Antibody Fv variants against a Paenibacillus HPr domain-containing protein

Target, an HPr domain-containing protein from Paenibacillus: MRKESLTVRRQGFHVILAKQFTELAASFASEEIRVVWPARNIISDAKSILGVMALDVSAGDVLELTAEGPEEDRAVEALAALWSEHG

Starting Fv, with heavy (HC) and light (LC) chains each numbered sequentially: VH: QVQLVESGGGVVRPGRSLRLSCAASGFKRSRVTMNWVRQAPGKGLEWVAYIDTSLGEKYYRDSVKGRFTISRDDSKNTLYLQMNSLRTEDTAVYYCARALDFRITPDEHAFTIYVWGLGTTVTVSS VL: DIVMTQSPLSLSVTPGEPASISCRSSQSLLLSAGYSGLDWYLQKPGHSPQLLIYLDSDRFSGVPDRFSGSGSGTEYTLKISRVEAEDVGVYYCMQGTQLPLTFGQGTKLEIK

Predicted structure:
């Protein structure tokens, strides 16, 4: 299992970012990928646009990205890169 | 989160009251609403009311406005529908439902119901 | 209120054959960036409704890819490329752009 923190800098998972993020997560078919909001004790499937948008995070919130599978490192690195550009 | 579970349905005469409850995992979200949707026997789906899970704003369909009150108790993770002055046309299965408001722009709503409860039956008859 | 009109109201399909259900709205459901506030639900016999398609064409988690949605403005279509026995039930479209949220009348799908 690979983990990485995602700091929310802007508005979090608005519809455009959520679609990009979940499509990228879905491209890692063998990996189980989750977005965790530890402060609220919520876990969402990173491949679900409804799941990530329902988190409804704001600037300053911290999420935890986790992936488990053969390509877990590549999945986390790709998703974290997308997050760093738009999150 | 798999299912929402409703309770409080029953058989009552016109003019009486019932309170429906829905056990739900509670968390505060500005885009999430909790809703009641009903289905009369052999009929289609009809949205009844919702409450914003963040600000607590409430909305009702016109036919229940003034008679029904939606509310939420965050300490118990429970959604309620108080139904007063019941009429025979209120007879239905009542579903608790969770919806996301995508909010495409600040002024454009796109509500999607993505979790449905099991339903509780309300029968209003003489 | 936005009126949602489905057709047909009833459909009898041989397993393996395609099915198509139409939904028309009394007002445009088109939103910014090309999104449409139109969802599809299936209510299997004896069960609660379940989400199939949202924002016109996005498939909900776990929904088979034989289900697809398309349309724009006031005209929307749900297609099932190959109907299976588990697809039996009543299909509803719903508009989510304005309150009150409103549903079509339902389309009952049966297997021949």
């Amino acid at each position: 299992m690979r983990k990485e923190s995602l700091t929310v800098r802007r508005q979090g998972f608005h519809v455009i970012l959520a679609k990009q993020f979940t499509e990228l997560a879905a491209s890692f078919a063998s990996e189980e990928i989750r977005v965790v909001w530890p402060a609220r004790n919520i876990i969402s499937d990173a491949k679900s646009i409804l799941g990530v948008m329902a988190l409804d995070v704001s600037a300053g919130d911290v999420l935890e990205l986790t992936a488990e599978g053969p390509e877990e490192d590549r999945a986390v690195e790709a998703l974290a890169a997308l997050w760093s550009e738009h999150g | 989160q798999v299912q929402l579970v409703e309770s409080g349905g029953g058989v009552v005469r016109p003019g009486r009251s019932l309170r429906l409850s829905c056990a739900a995992s509670g968390f505060k979200r500005s885009r999430v609403t909790m809703n009641w949707v009903r289905q009369a026997p052999g009929k289609g789906l009809e949205w009844v009311a919702y409450i914003d899970t963040s600000l607590g704003e409430k909305y009702y369909r016109d036919s229940v406005k003034g008679r029904f009150t939606i509310s939420r108790d965050d300490s118990k993770n429970t959604l309620y529908l108080q139904m007063n002055s019941l009429r025979t046309e209120d007879t239905a299965v009542y579903y608790c439902a969770r919806a996301l408001d995508f909010r495409i722009t600040p002024d454009e709503h796109a509500f999607t119901i993505y979790v449905w409860g099991l339903g509780t039956t309300v029968t209003v008859s003489s | 209120d936005i009126v949602m009109t489905q057709s047909p109201l009833s459909l009898s399909v041989t397993p393996g054959e395609p099915a198509s259900i139409s939904c028309r709205s009394s007002q445009s459901l088109l939103l910014s960036a090309g999104y449409s506030g139109l969802d599809w639900y299936l209510q299997k016999p004896g069960h609660s409704p379940q989400l199939l398609i949202y924002l016109d064409s996005d498939r909900f988690s776990g929904v088979p890819d034989r289900f697809s949605g398309s349309g724009s403005g006031t005209e929307y279509t749900l297609k099932i490329s190959r109907v299976e026995a588990e697809d039996v039930g009543v299909y509803y479209c719903m508009q989510g752009t304005q309150l009150p949220l409103t549903f079509g009348q339902g389309t009952k799908l049966e297997i021949k």

All structures and binding outcomes here were computed, and none was checked by experiment.

1. HC p.Arg29Val in CDR-H1 with LC p.Asp58Trp in CDR-L2 gave a far poorer predicted binder than the starting design, the first parent. HC Arg29 had hydrogen-bonded to the backbone of target Ala54 and Leu55 and rested against Asp56, while LC Asp58 had no stable contact. The candidate could not be placed reliably on the target. Valine cannot make those side-chain bonds, but the bulky tryptophan may also have contributed.

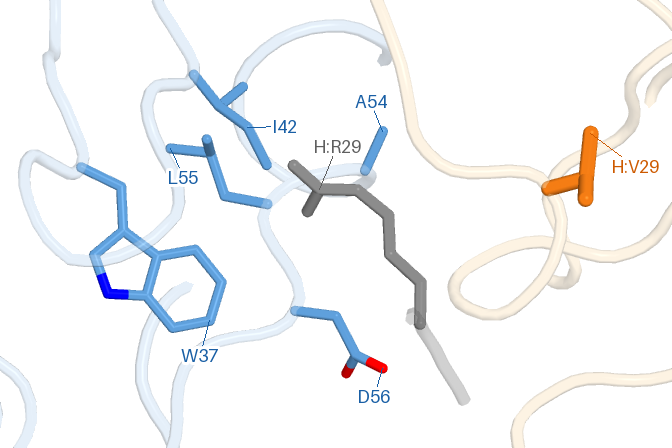
HC p.Arg29Val overlaid on the parent's pose, with the old side chain gray, the new one orange, and target Trp37, Ile42, Ala54, Leu55 and Asp56 blue. These views use one predicted model apiece and draw its polar contacts as dashes; the text goes by what most predictions agree on, which may be fewer bonds.

2. LC p.Tyr35Phe in CDR-L1 was predicted to improve binding greatly, and this candidate became the parent. Tyrosine had lain against target Val15; phenylalanine reached both Val15 and Lys19, although LC Tyr54 lost its packing against target Ile49. Removing the hydroxyl probably suited the nonpolar surface offered by valine and the hydrocarbon stem of lysine.

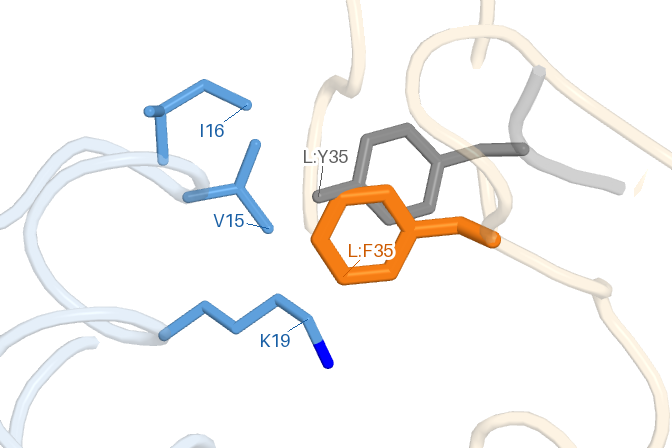
LC p.Tyr35Phe beside target Val15, Ile16 and Lys19.

3. With HC p.Arg29Leu and HC p.Tyr114Gly, predicted affinity decreased sharply, and the parent was kept. In this parent, HC Arg29 lay against target Trp37, near the similarly charged Arg40, and HC Tyr114 in CDR-H3 covered target Leu50. No dependable binding pose emerged for the candidate. Losing either arginine's long polar side chain or the ring over Leu50 could have been responsible.

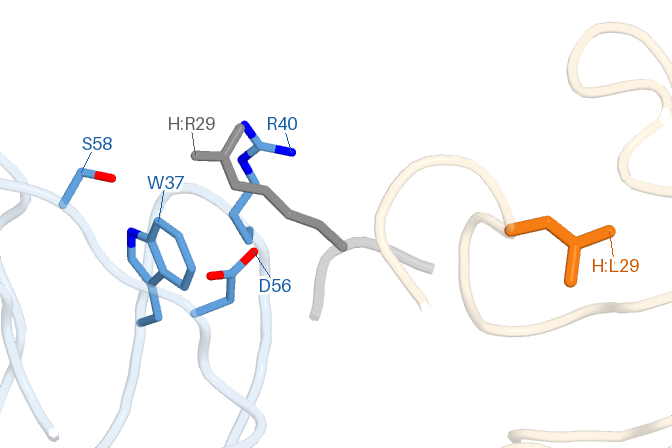
HC p.Arg29Leu overlaid on the parent's pose, with target Trp37, Arg40, Asp56 and Ser58.

4. HC p.Arg103Gln in CDR-H3 plus LC p.Asp58Glu was predicted to be neutral and was not carried forward. HC residue 103 only grazed target Val15 in either form. The longer LC Glu58 turned a glancing contact with target Ile49 into packing, and HC Arg29 no longer sat near target Arg40, but these shifts brought no net gain.

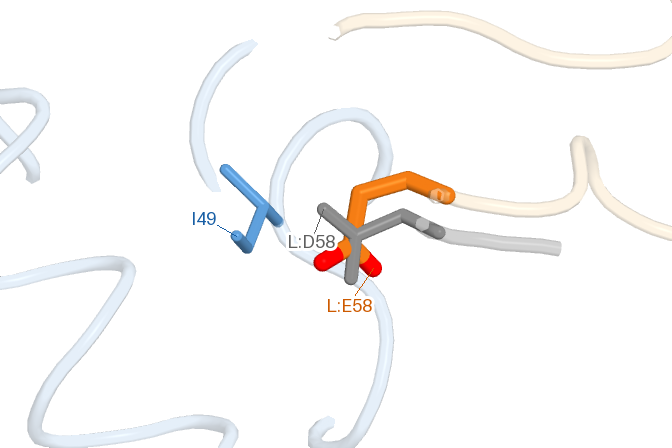
LC p.Asp58Glu next to target Ile49.

5. HC p.Arg103Glu alone left predicted affinity about the same, so the parent stayed. Like arginine, glutamate merely brushed target Val15, while HC Arg31 gained a hydrogen bond to the backbone of target Gln11. Tolerance of a full charge reversal suggested that this peripheral side chain contributed little.

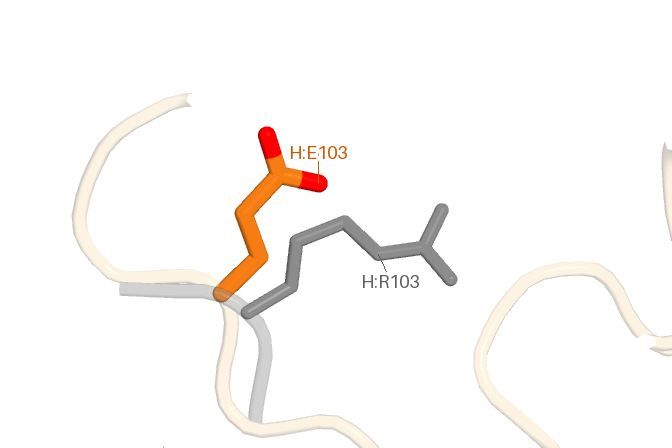
HC p.Arg103Glu, with no target residue close enough to draw.

6. The candidate with the framework edit LC p.Tyr54Leu underperformed the parent in silico and was dropped. Tyrosine had hydrogen-bonded to the backbone of target Ile49 and Leu50 while packing against Leu50. Leucine preserved the packing but had no hydroxyl for the bonds, which may have mattered in this parent.

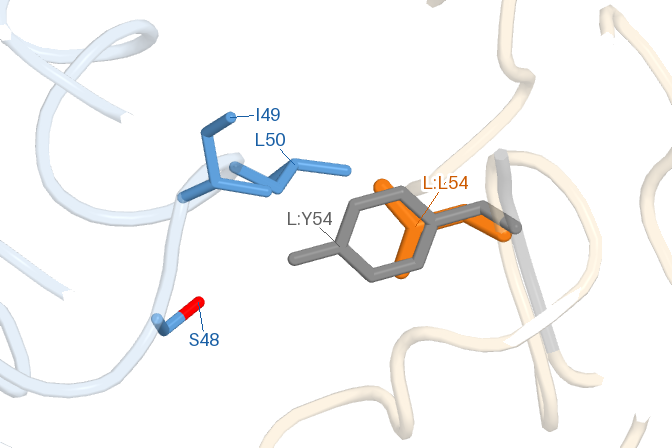
LC p.Tyr54Leu with target Ser48, Ile49 and Leu50.

7. LC p.Tyr54Gln was predicted to be strongly deleterious and was also dropped. Glutamine still met target Leu50 but reproduced neither backbone bond, and a new bond from HC Arg31 to the backbone of target Met53 did not compensate. A polar amide plausibly suited this hydrophobic patch even less than leucine had.

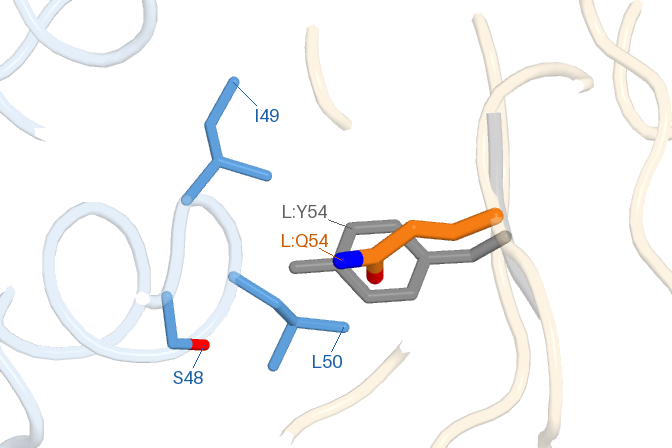
LC p.Tyr54Gln with target Ser48, Ile49 and Leu50.

8. HC p.Arg103Glu combined with LC p.Ser36Ile in CDR-L1 gave a better predicted binder, which became the parent. HC residue 103 still only skimmed target Val15, and LC residue 36 had no stable target contact before or after. Elsewhere, HC Phe102 gained packing against target Val15, HC Arg31 bonded to the target Gln11 backbone, and HC Lys28 approached the positive target Arg40. Since the glutamate alone had been neutral, the isoleucine or the combination probably helped indirectly, perhaps by adjusting loop positions.

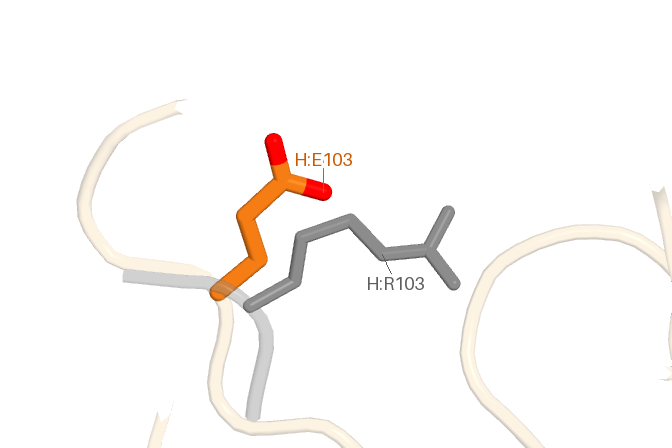
HC p.Arg103Glu, with no target residue within drawing range.

9. HC p.Phe102Lys in CDR-H3 with LC p.Phe35Ile was predicted to impair binding severely, and neither edit was kept. HC Phe102 had spanned target Val15, Ile49, Leu50 and Met53, whereas lysine retained only Met53. LC Phe35 had packed against target Val15, Lys19 and Ile49, whereas isoleucine scarcely reached the first two. Stripping both rings from a largely nonpolar surface while adding a charge likely explained the loss, though the edits were not separated.

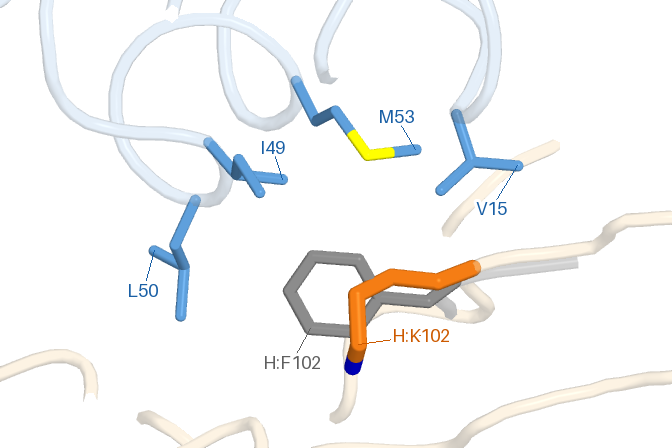
HC p.Phe102Lys among target Val15, Ile49, Leu50 and Met53.

10. The candidate carrying HC p.Arg31Lys in CDR-H1 and LC p.Asp56Gly in CDR-L2 roughly matched the parent in silico and was set aside. Lysine lost arginine's bonds to the backbone of target Gln11 and Phe13, but kept the salt bridge to target Asp56 and leaned on Met53. Conserving the positive charge may have sufficed. LC residue 56 made no lasting target contact either way.

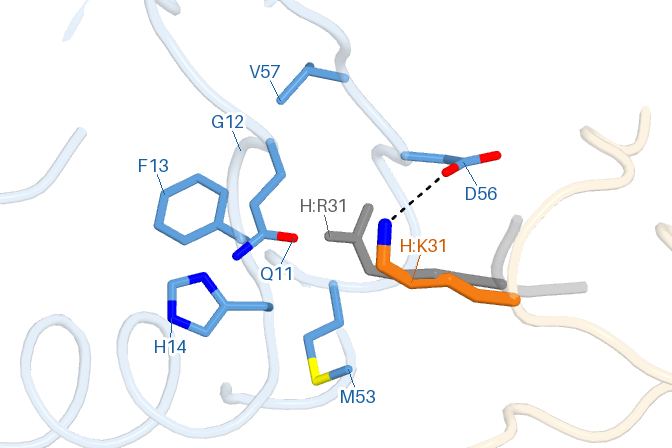
HC p.Arg31Lys with target Gln11, Gly12, Phe13, His14, Met53, Asp56 and Val57.

11. LC p.Tyr54Val was predicted to be neutral, and tyrosine was retained. Valine stayed against target Leu50 but gave up packing against Ile49 and hydrogen bonds to Ser48 and the Leu50 backbone. Meanwhile, HC Arg29 and Arg31 gained bonds to the backbone of target Ala54 and Met53, respectively. Tyrosine's bonds thus appeared dispensable in this parent; the contacts did not clearly explain why valine was tolerated when leucine earlier was not.

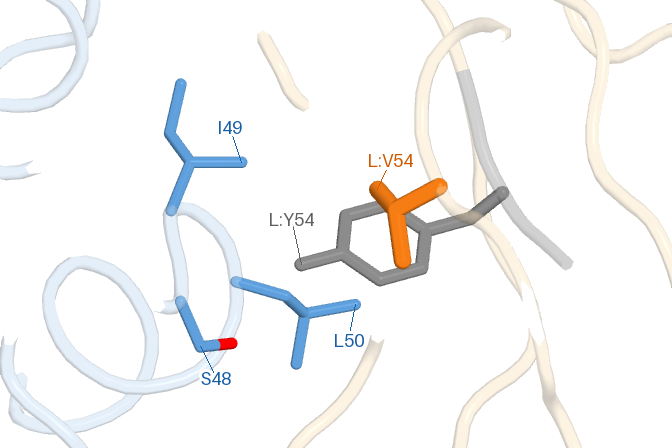
LC p.Tyr54Val with target Ser48, Ile49 and Leu50.

12. After HC p.Ser30Asn in CDR-H1 and LC p.Phe35Leu, predicted affinity was essentially unchanged, and the parent stayed. HC residue 30 went from grazing target Asp56 to bonding with it through its own backbone. LC Leu35 only brushed target Val15 and Lys19 and lost Ile49, which LC Leu55 picked up. These gains, with new bonds from HC Arg29 to the backbone of target Ala54 and Leu55, may have offset the missing ring.

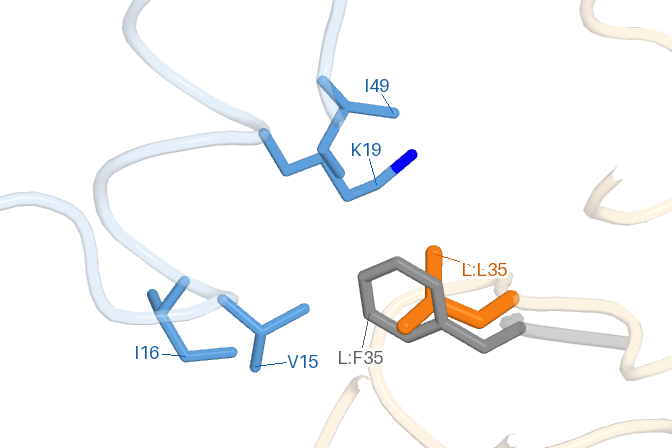
LC p.Phe35Leu beside target Val15, Ile16, Lys19 and Ile49.

13. HC p.Lys28Arg in CDR-H1 with HC p.Leu55Asp in CDR-H2 gave a comparable predicted binder that was not adopted. Arginine, like lysine, held a positive charge near target Arg40, so any repulsion presumably persisted. HC residue 55 had no consistent target contact in either form.

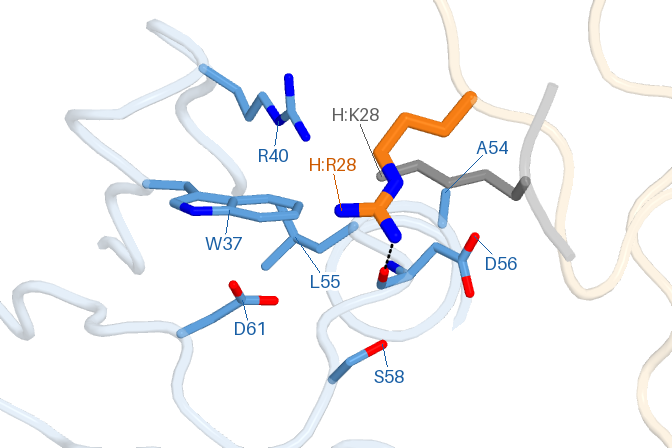
HC p.Lys28Arg with target Trp37, Arg40, Ala54, Leu55, Asp56, Ser58 and Asp61.

14. The candidate with HC p.Lys28Gly and HC p.Val32Ile, both in CDR-H1, outperformed the parent in silico and replaced it. Glycine removed a positive charge near target Arg40 and lightly touched Asp56, while isoleucine just reached target Ala54 and Asp56, where valine had made no stable contact. The HC Arg29 backbone gained a bond to target Asp56, and HC Arg31 settled against target His14 and Met53, although HC Leu100 lost target Ala54. Reduced repulsion, a better seated loop or both could have accounted for the gain.

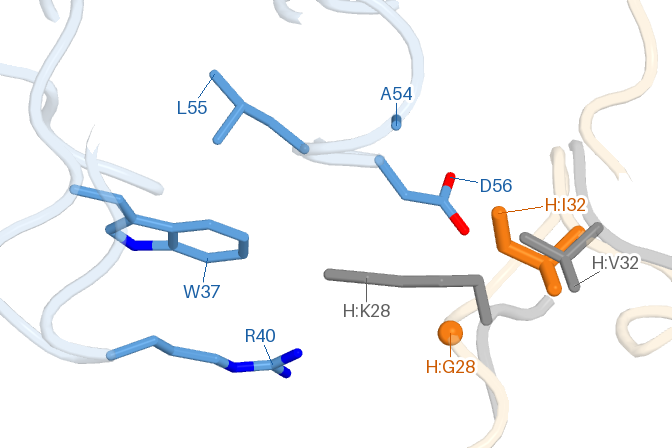
HC p.Lys28Gly and HC p.Val32Ile with target Trp37, Arg40, Ala54, Leu55 and Asp56.

15. HC p.Arg31Asn with LC p.Phe35Val was predicted to be deleterious, leaving the parent in place. Asparagine kept the contacts with target Asp56 and bonded to the Met53 backbone, but lost the Gln11 bond and the packing against His14 and Met53. Valine lost target Lys19 and hardly reached Val15. Both shorter side chains covered less of the target, so either could have caused the decline.

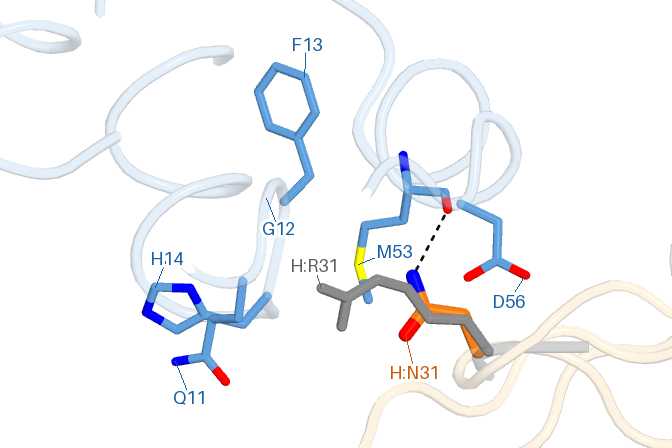
HC p.Arg31Asn with target Gln11, Gly12, Phe13, His14, Met53 and Asp56.

Candidate 14 was the best overall and a far better predicted binder than the start, with a confidently modelled interface. It carried HC p.Lys28Gly, p.Val32Ile and p.Arg103Glu, together with LC p.Tyr35Phe and p.Ser36Ile.

Its sequence: VH: QVQLVESGGGVVRPGRSLRLSCAASGFGRSRITMNWVRQAPGKGLEWVAYIDTSLGEKYYRDSVKGRFTISRDDSKNTLYLQMNSLRTEDTAVYYCARALDFEITPDEHAFTIYVWGLGTTVTVSS VL: DIVMTQSPLSLSVTPGEPASISCRSSQSLLLSAGFIGLDWYLQKPGHSPQLLIYLDSDRFSGVPDRFSGSGSGTEYTLKISRVEAEDVGVYYCMQGTQLPLTFGQGTKLEIK

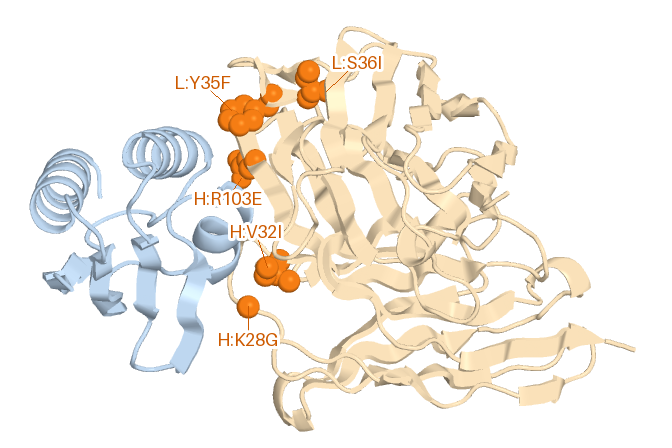
The whole final complex, with the target pale blue, the binder pale orange and side chains differing from the start as orange spheres.

The predictions favored hydrophobic, largely aromatic cover for target Val15, Ile49, Leu50 and Met53, supplied by HC Leu100, Phe102, Ile104 and Tyr114 and by LC Phe35, Tyr54 and Phe60. At LC position 35 they strongly preferred phenylalanine to tyrosine, while LC position 54 accepted tyrosine or, in a later parent, valine. They also favored a polar grip around target Asp56 from HC Arg29, Ser30 and a long cationic residue at 31, with Arg29 bridging to target Asp61. HC Gly28 with Ile32, and LC Ile36 with HC Glu103, were favored as pairs.

The predictions argued against leucine and especially glutamine at LC position 54. On the weaker evidence of paired edits, they also discouraged replacing HC Arg29 with an aliphatic residue, removing the rings of HC Phe102 or Tyr114, shortening HC Arg31 to asparagine, placing valine or isoleucine at LC position 35, and keeping a positive charge at HC position 28 beside target Arg40.